# Computed substitutions in a nanobody against a Spirochaetales ATPase P

## Starting design and its predicted pose

The target was ATPase P from Spirochaetales, in a sequence that may be only one domain of the protein. The binder was a nanobody of 126 residues, and both chains were numbered sequentially.

Target sequence: MVVSYSEGRIRLRFRELRNPLAAAAAEARIRAVQGVTKVAVKVLTGSILIEFDPEVLPLKKLIELGKKELGVLGLSIDIPGLPQD

Starting binder sequence: EVQLVESGGGLVQPGGSLRLSCAASGRTSSIKAMAWFRQAPGQEREFVAGIIVVDSFLLYADSVRGRFTNSRDNSKNTLYLQMNSLRAEDTAVYYCAAYTQFRLSGSPGKESSLYWGQGTLVTVSS

Here is the predicted structure of the unmutated complex.
């Protein structure tokens, strides 16, 4: 679930990220994506903050790659109002 | 329905090594991730190392990275923690954990998503 969005910065929330193991895995996987500049996970709330360079990594591409990297952890990424493919 | 038994703890000098084992039994095919946690007296239980089973993705706390190695033997359903270059601050009870789903259960009476062993004591004494 999207908590907040601005250009180059998005915060998402997932119940699975309240699991410390899943949180650490999500952080490591997303940090490796080219164009991501910062990743912070708050286990107590299950939130992940992603900062990225939109010139290198457009939001649509970040969502696509995030679905791939986080899908193995059972996270279902659905961001309402985003442009369709 | 998953049972975990840790072993391998003991007394070791600083700089020494120990290998912990965690044998899983029961519905082991349902396990999605396994991890080691530790708890020193007066401290909260803290994450040490873990593995995501589907792709063998390894995770380590910063405090143990480079010194501890996680590995899993699928044929024996056993998780190992090789601990090298041990320090006094590594002294703790080490617990094995198994996750059958990443979303933690909140429903009473439902099968748990997280299972714990009873722990094995590691003492690093100078």
């Amino acid at each position: 679930m999207v908590v907040s969005y601005s250009e180059g910065r998005i915060r998402l929330r997932f119940r699975e990220l309240r699991n410390p193991l899943a949180a650490a895995a999500a952080e490591a996987r997303i940090r490796a994506v080219q164009g991501v500049t910062k990743v912070a996970v708050k286990v107590l709330t299950g939130s992940i903050l992603i900062e990225f360079d939109p010139e290198v990594l457009p939001l649509k591409k970040l969502i696509e790659l995030g679905k791939k990297e986080l899908g193995v952890l059972g996270l279902s990424i659905d961001i309402p109002g985003l442009p369709q493919d | 329905e998953v049972q975990l038994v840790e072993s391998g703890g003991g007394l070791v000098q600083p700089g020494g090594s120990l290998r912990l084992s965690c044998a899983a039994s029961g519905r082991t095919s349902s396990i999605k991730a396994m991890a080691w946690f530790r708890q020193a007296p007066g401290q909260e239980r803290e994450f040490v190392a873990g593995i995501i089973v589907v792709d063998s993705f390894l995770l380590y706390a910063d405090s143990v990275r480079g010194r501890f190695t996680n590995s899993r033997d699928n044929s024996k359903n056993t998780l190992y923690l090789q601990m090298n270059s041990l320090r006094a601050e590594d002294t703790a009870v080490y617990y094995c954990a198994a996750y059958t789903q990443f979303r933690l259960s909140g429903s009473p009476g439902k099968e748990s998503s997280l299972y714990w062993g009873q722990g094995t004591l590691v003492t690093v004494s100078s």

All structures and outcomes below came from a structure prediction model; none was tested by experiment. Each mutant was built on the best design so far and replaced it only if it ranked higher.

In the starting pose, the binder lay against target helix residues from Glu16 to Arg29, together with Val72 and Leu73. Binder residues Ala33, Ala35 and Phe47 met target Leu21. From CDR2, Ile52 touched Ala25 and Leu73, Phe57 covered Ala28 and Arg29, Leu59 met Ala25, and Asp55 formed a salt bridge with Arg29. In CDR3, Tyr99 contacted Asn19 and Leu21, with a hydrogen bond to Asn19. Phe102 reached Glu16, Ala22 and Leu73, Leu104 touched Asn19, and Arg103 paired with Glu16 while lying near the like-charged Arg15.

## F102Y

The F102Y mutant ranked about level with the starting design, which was kept. Phe102 of the binder had touched target Glu16, Ala22 and Leu73, and its backbone had hydrogen-bonded to Asn19. Tyr102 held no steady contact in a shifted pose. Binder Phe37 gained Leu21 and Tyr99 gained Ala22, while Phe47 lost Leu21. These gains may have offset the losses.

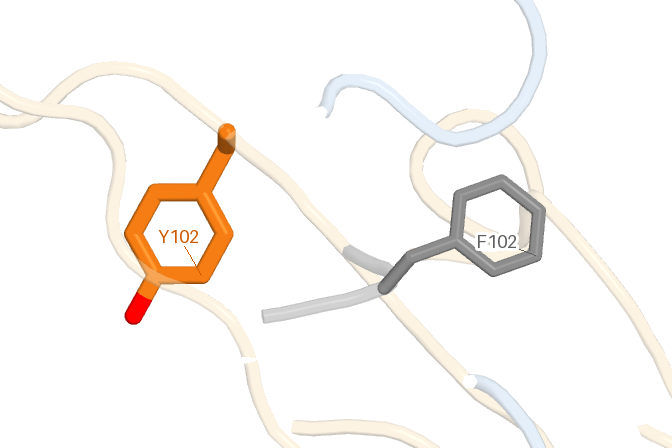
F102Y, with the old binder laid onto the new pose, the old side chain in gray and the new one in orange; the target, otherwise blue, has no residue close enough to be drawn. In every panel, a dashed line is a polar contact in that particular model; the description keeps to bonds found in a majority of the models.

## F57D

Substitution F57D gave a mutant predicted to bind worse. In CDR2, Phe57 had lain over target Ala28 and the positively charged Arg29. Asp57 could not be placed reliably, so its contacts are unknown. The likely cost was the broad aromatic surface, which a small, charged side chain cannot replace even near an arginine.

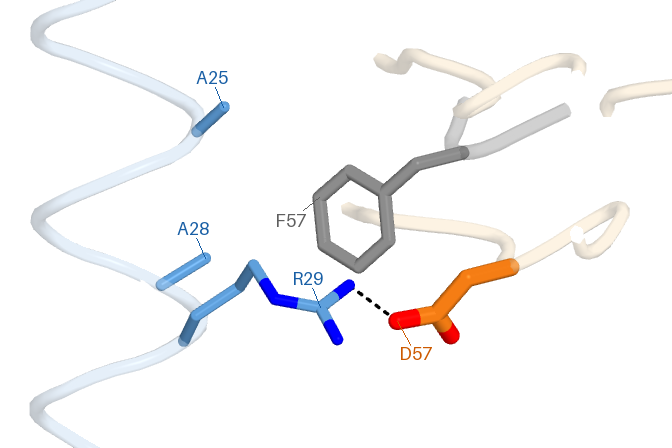
F57D, shown with target residues Ala25, Ala28 and Arg29.

## D55E and R103Y

The double mutant D55E, R103Y ranked lower than the starting design. Asp55 had formed a salt bridge with target Arg29, and Arg103 had paired with target Glu16 despite the nearby Arg15. Neither new side chain had a dependable position. Tyrosine carries no charge to pair with Glu16, whereas glutamate keeps the charge of aspartate on a longer chain. The two effects cannot be separated.

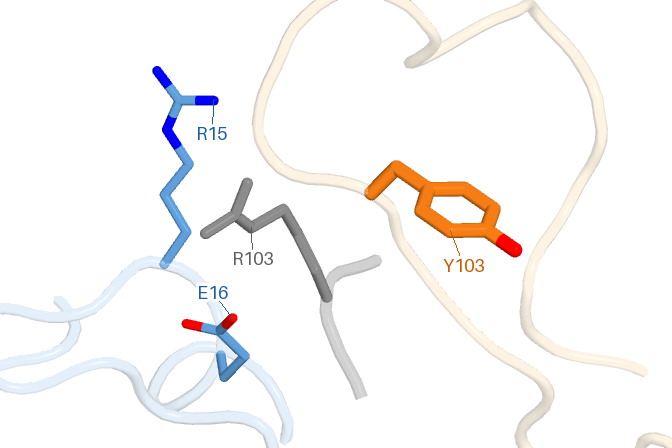
R103Y, with the variant laid onto the earlier design's pose, near target residues Arg15 and Glu16.

## I52V

The I52V mutant was predicted to bind far better and became the best design so far. Ile52, in CDR2, had touched target Ala25 and Leu73; Val52 kept only Leu73. The pose shifted around it: binder Phe37 gained Leu21, Leu59 gained Ala28 and Tyr99 gained Ala22. In exchange, Phe47 lost Leu21, and the hydrogen bonds from Tyr99 and the Phe102 backbone to Asn19 disappeared. The slimmer valine may have allowed a closer overall fit.

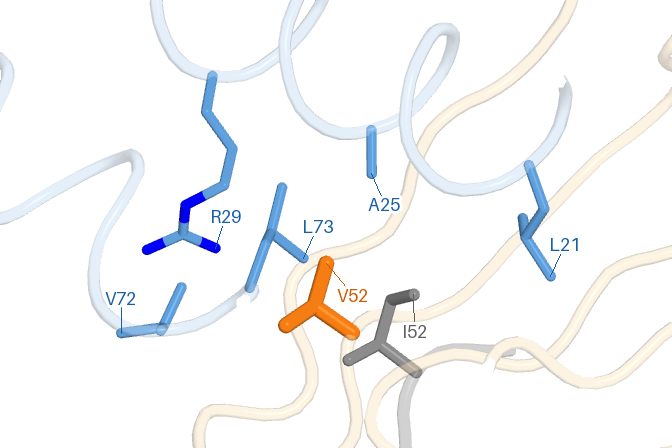
I52V, shown with target residues Leu21, Ala25, Arg29, Val72 and Leu73.

## V52W

At the same position, V52W was expected to yield a much weaker binder. Val52 had rested on target Leu73, but the model found no trustworthy placement for Trp52. Tryptophan is hydrophobic too, so size is the more likely problem: the space that suited valine probably could not take a large double ring.

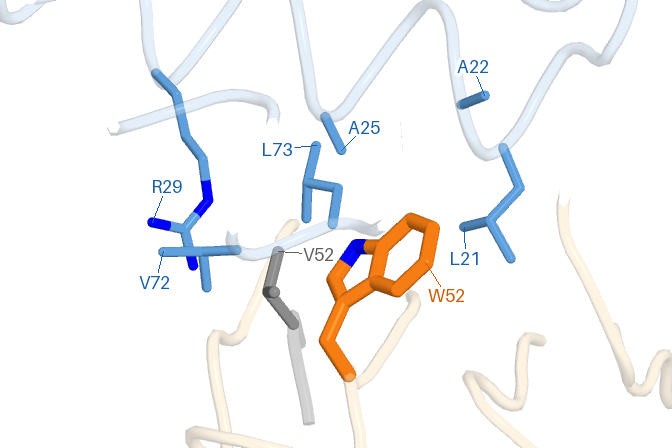
V52W, shown with target residues Leu21, Ala22, Ala25, Arg29, Val72 and Leu73.

## A35V and Q101H

Together, A35V and Q101H produced a mutant that ranked far lower. Ala35 had touched target Leu21 from CDR1. In CDR3, the Gln101 side chain had hydrogen-bonded to the backbone of target Gly74 and lain against that residue. Neither replacement was confidently positioned, so the contacts cannot show which substitution did the harm. Added bulk at position 35 is one possible contributor.

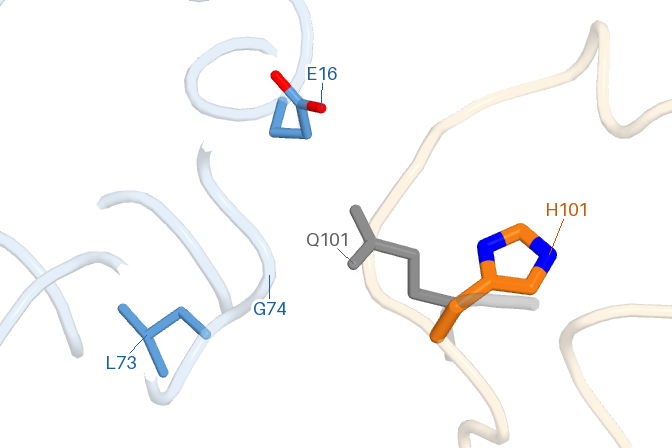
Q101H, shown with target residues Glu16, Leu73 and Gly74.

## S112R

The S112R mutant was predicted to bind far worse. Ser112 sat in CDR3 with only a marginal contact to target Glu16. Arg112 might have been expected to attract that negative charge, yet it made no steady contact. A long, charged side chain was probably hard to accommodate where a small serine had been.

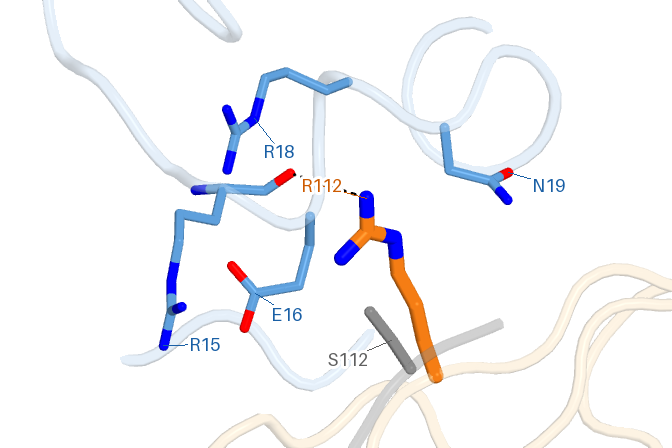
S112R, shown with target residues Arg15, Glu16, Arg18 and Asn19.

## L59T and L114R

Much weaker binding was predicted for the L59T, L114R double mutant. Leu59 had covered target Ala24, Ala25 and Ala28, while Leu114 had met Asn19, Pro20 and Leu21. Thr59 touched only Leu21 and Ala24, and Arg114 had no steady contact. The pose also moved, costing Phe37 its contact with Leu21 and Val52 its contact with Leu73. Both substitutions removed greasy surface from a largely nonpolar area, a plausible joint cause.

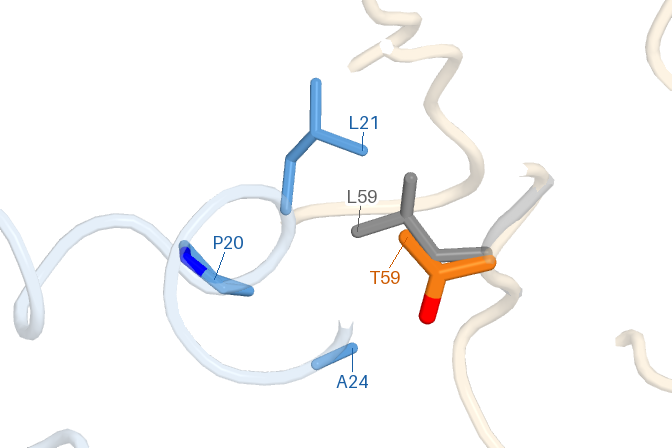
L59T, with the old binder laid onto the new pose, near target residues Pro20, Leu21 and Ala24.

## Q101F

The Q101F mutant ranked higher and became the best design so far, carrying I52V and Q101F. Gln101 had both touched target Gly74 and hydrogen-bonded to its backbone. Phe101 gave up that bond but stayed against Gly74. Its larger nonpolar surface may have been worth more here than the polar link.

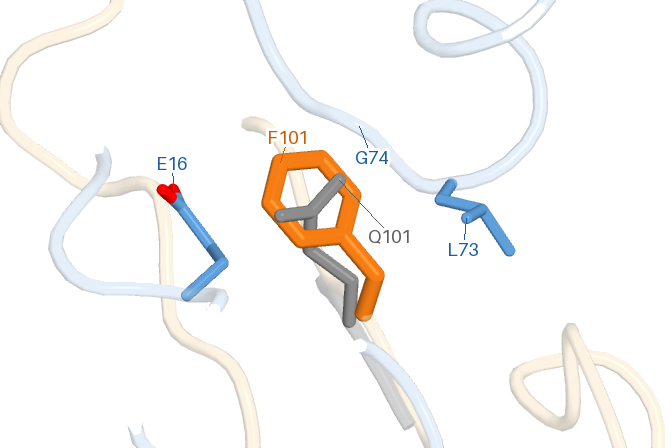
Q101F, shown with target residues Glu16, Leu73 and Gly74.

## P108G and E111I

With P108G and E111I combined, the mutant was predicted to bind better, and both substitutions were carried forward in the new best design so far. Neither CDR3 position had a steady target contact before or after the change. The contacts therefore do not explain the gain, nor do they show which substitution supplied it.

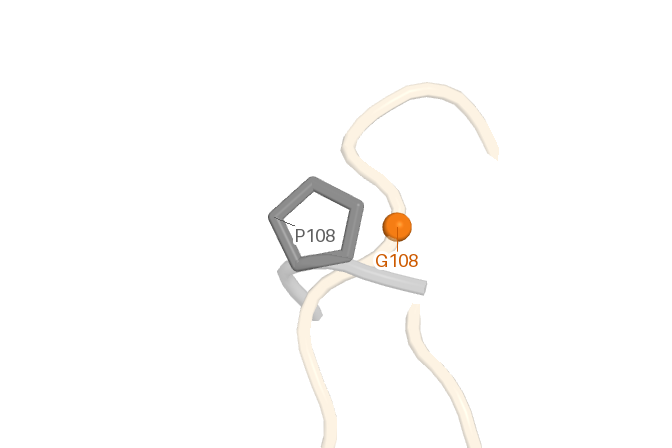
P108G, with no target residue close enough to be drawn.

## V52I and F101Q

This mutant, V52I with F101Q, returned two positions to their starting residues and ranked far lower. Ile52 touched target Ala25, Arg29 and Leu73, more than Val52 had, and Gln101 still met Gly74. Elsewhere, Tyr99 lost Leu73, Lys110 lost its salt bridge with Glu16, and the Ser113 backbone lost its hydrogen bond to Asn19. The extra contacts of isoleucine evidently did not compensate, though the two substitutions cannot be judged separately.

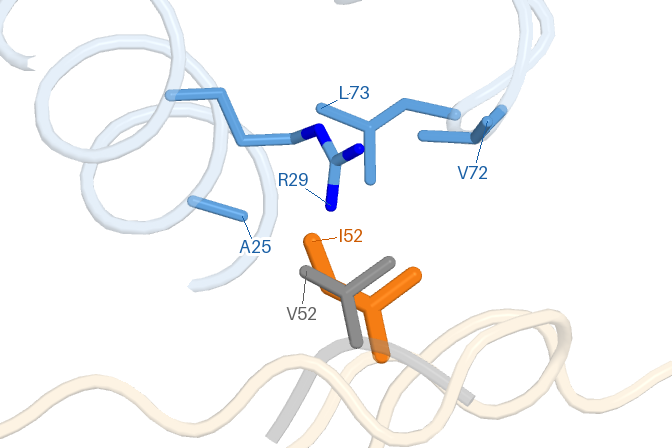
V52I, shown with target residues Ala25, Arg29, Val72 and Leu73.

## F101P

Substitution F101P was expected to make a far weaker binder. Phe101 had lain against target Gly74, and Pro101 still did. The listed contact thus misses the difference. Proline's smaller surface, without an aromatic ring, may have covered this spot less well.

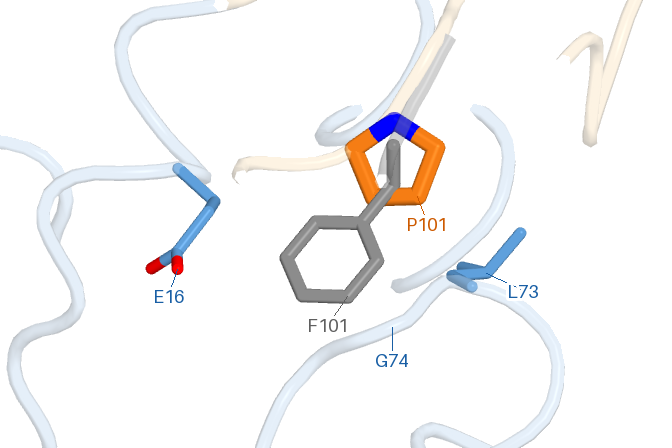
F101P, shown with target residues Glu16, Leu73 and Gly74.

## K32F and Y99M

The K32F, Y99M double mutant was predicted to bind far worse. Lys32 had only grazed target Val72, whereas Phe32 settled against Leu73. Tyr99 had touched Asn19, Leu21, Ala22 and Leu73, and its side chain had hydrogen-bonded to the Leu73 backbone. Met99 kept only Leu21 and Ala22. Methionine cannot supply tyrosine's hydroxyl or ring, a likely part of the loss, but K32F may have contributed.

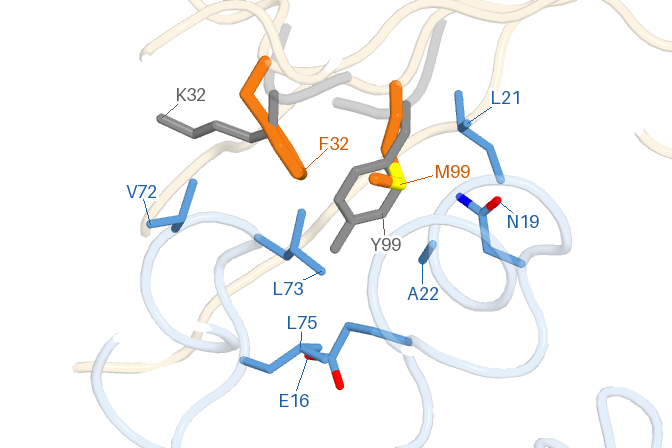
Y99M and K32F, shown with target residues Glu16, Asn19, Leu21, Ala22, Val72, Leu73 and Leu75.

## F57A and S112R

Joining F57A to S112R gave a mutant that ranked far lower. Phe57 had covered target Ala28 and Arg29, and Ser112 had sat at the edge of Glu16. Neither new residue was placed with confidence. Alanine has little of phenylalanine's surface, and arginine again brought bulk and charge to position 112, so either change could have contributed.

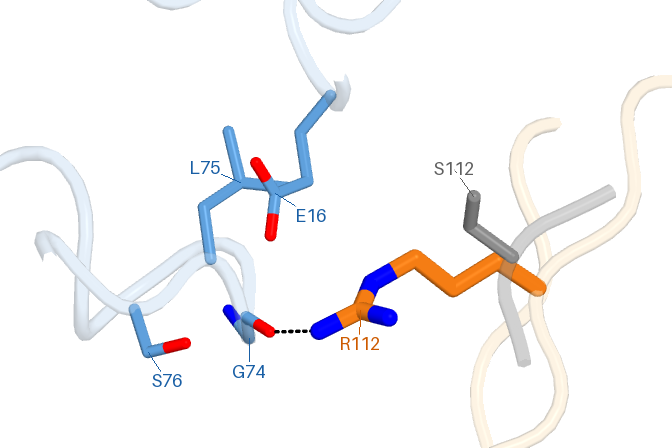
S112R, shown with target residues Glu16, Gly74, Leu75 and Ser76.

## A33I

The A33I mutant was predicted to be a far weaker binder. Ala33 had touched target Leu21 from CDR1; Ile33 reached Leu21, Ala25 and Leu73. Despite these additions, Leu59 lost Ala24 and the Ser113 backbone lost its hydrogen bond to Asn19. The larger side chain probably disturbed the surrounding fit.

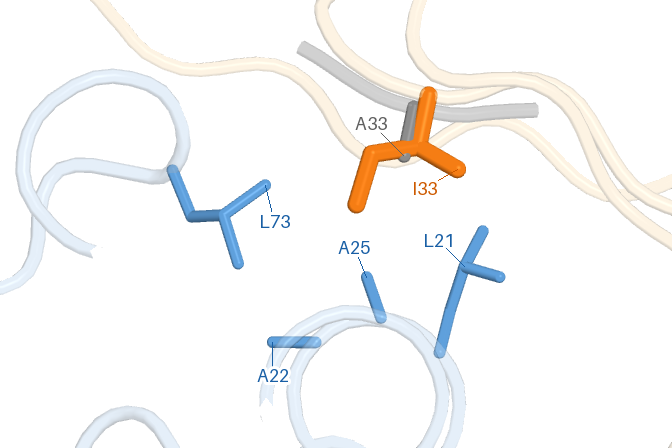
A33I, shown with target residues Leu21, Ala22, Ala25 and Leu73.

## L59Y and S113A

The L59Y, S113A mutant ranked lower. Tyr59 met the same target residues as Leu59 had: Ala24, Ala25 and Ala28. Ala113 lost the backbone hydrogen bond to Asn19, keeping only a slight contact, and Ala33 lost Leu21. Tyrosine's extra size and polarity may have suited the alanine surface less well, but the effects remain entangled.

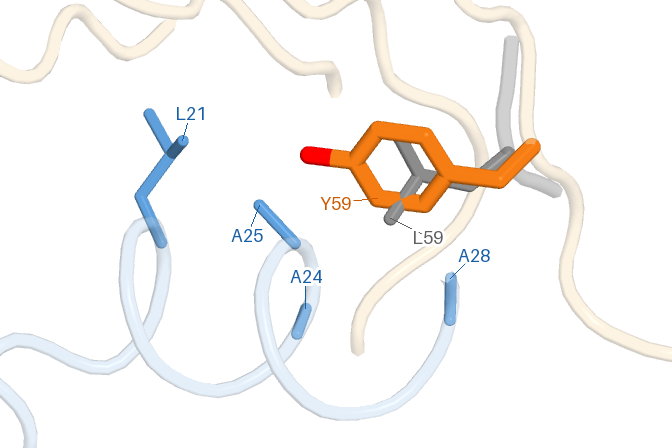
L59Y, shown with target residues Leu21, Ala24, Ala25 and Ala28.

## The best design overall

The best design overall carried I52V, Q101F, P108G and E111I, and was predicted to bind far better than the starting design.

Final binder sequence: EVQLVESGGGLVQPGGSLRLSCAASGRTSSIKAMAWFRQAPGQEREFVAGIVVVDSFLLYADSVRGRFTNSRDNSKNTLYLQMNSLRAEDTAVYYCAAYTFFRLSGSGGKISSLYWGQGTLVTVSS

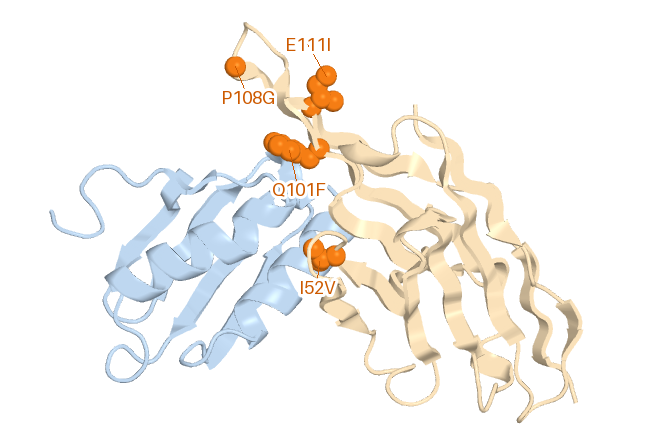
The whole final complex, with the target in pale blue, the binder in pale orange and the side chains that differ from the start as orange spheres.

## What this target wants from a binder

The predictions favored a compact, mostly nonpolar binder surface against the target's Leu21, alanine-rich helix and Leu73. At position 52, valine was preferred and tryptophan was strongly disfavored; isoleucine also fared worse, though its return was tested alongside F101Q. Small alanine suited position 33, where isoleucine cost much. Alanine at 35 was retained, but its only replacement was tested in a pair.

Phenylalanine was favored at 57 over aspartate, and at 101 over glutamine or proline. Leucine at 59 and 114 and tyrosine at 99 made broad contacts worth keeping, although their replacements were tested only in combinations. Position 102 accepted phenylalanine or tyrosine about equally.

Charge appeared useful where it had a partner: Asp55 with target Arg29, and Lys110 with target Glu16. The evidence for Asp55 is tentative because D55E was paired with R103Y. Arginine at 112 was best avoided, even with Glu16 nearby. Finally, glycine at 108 and isoleucine at 111 helped as a pair without steady target contact, so their benefit remains unexplained.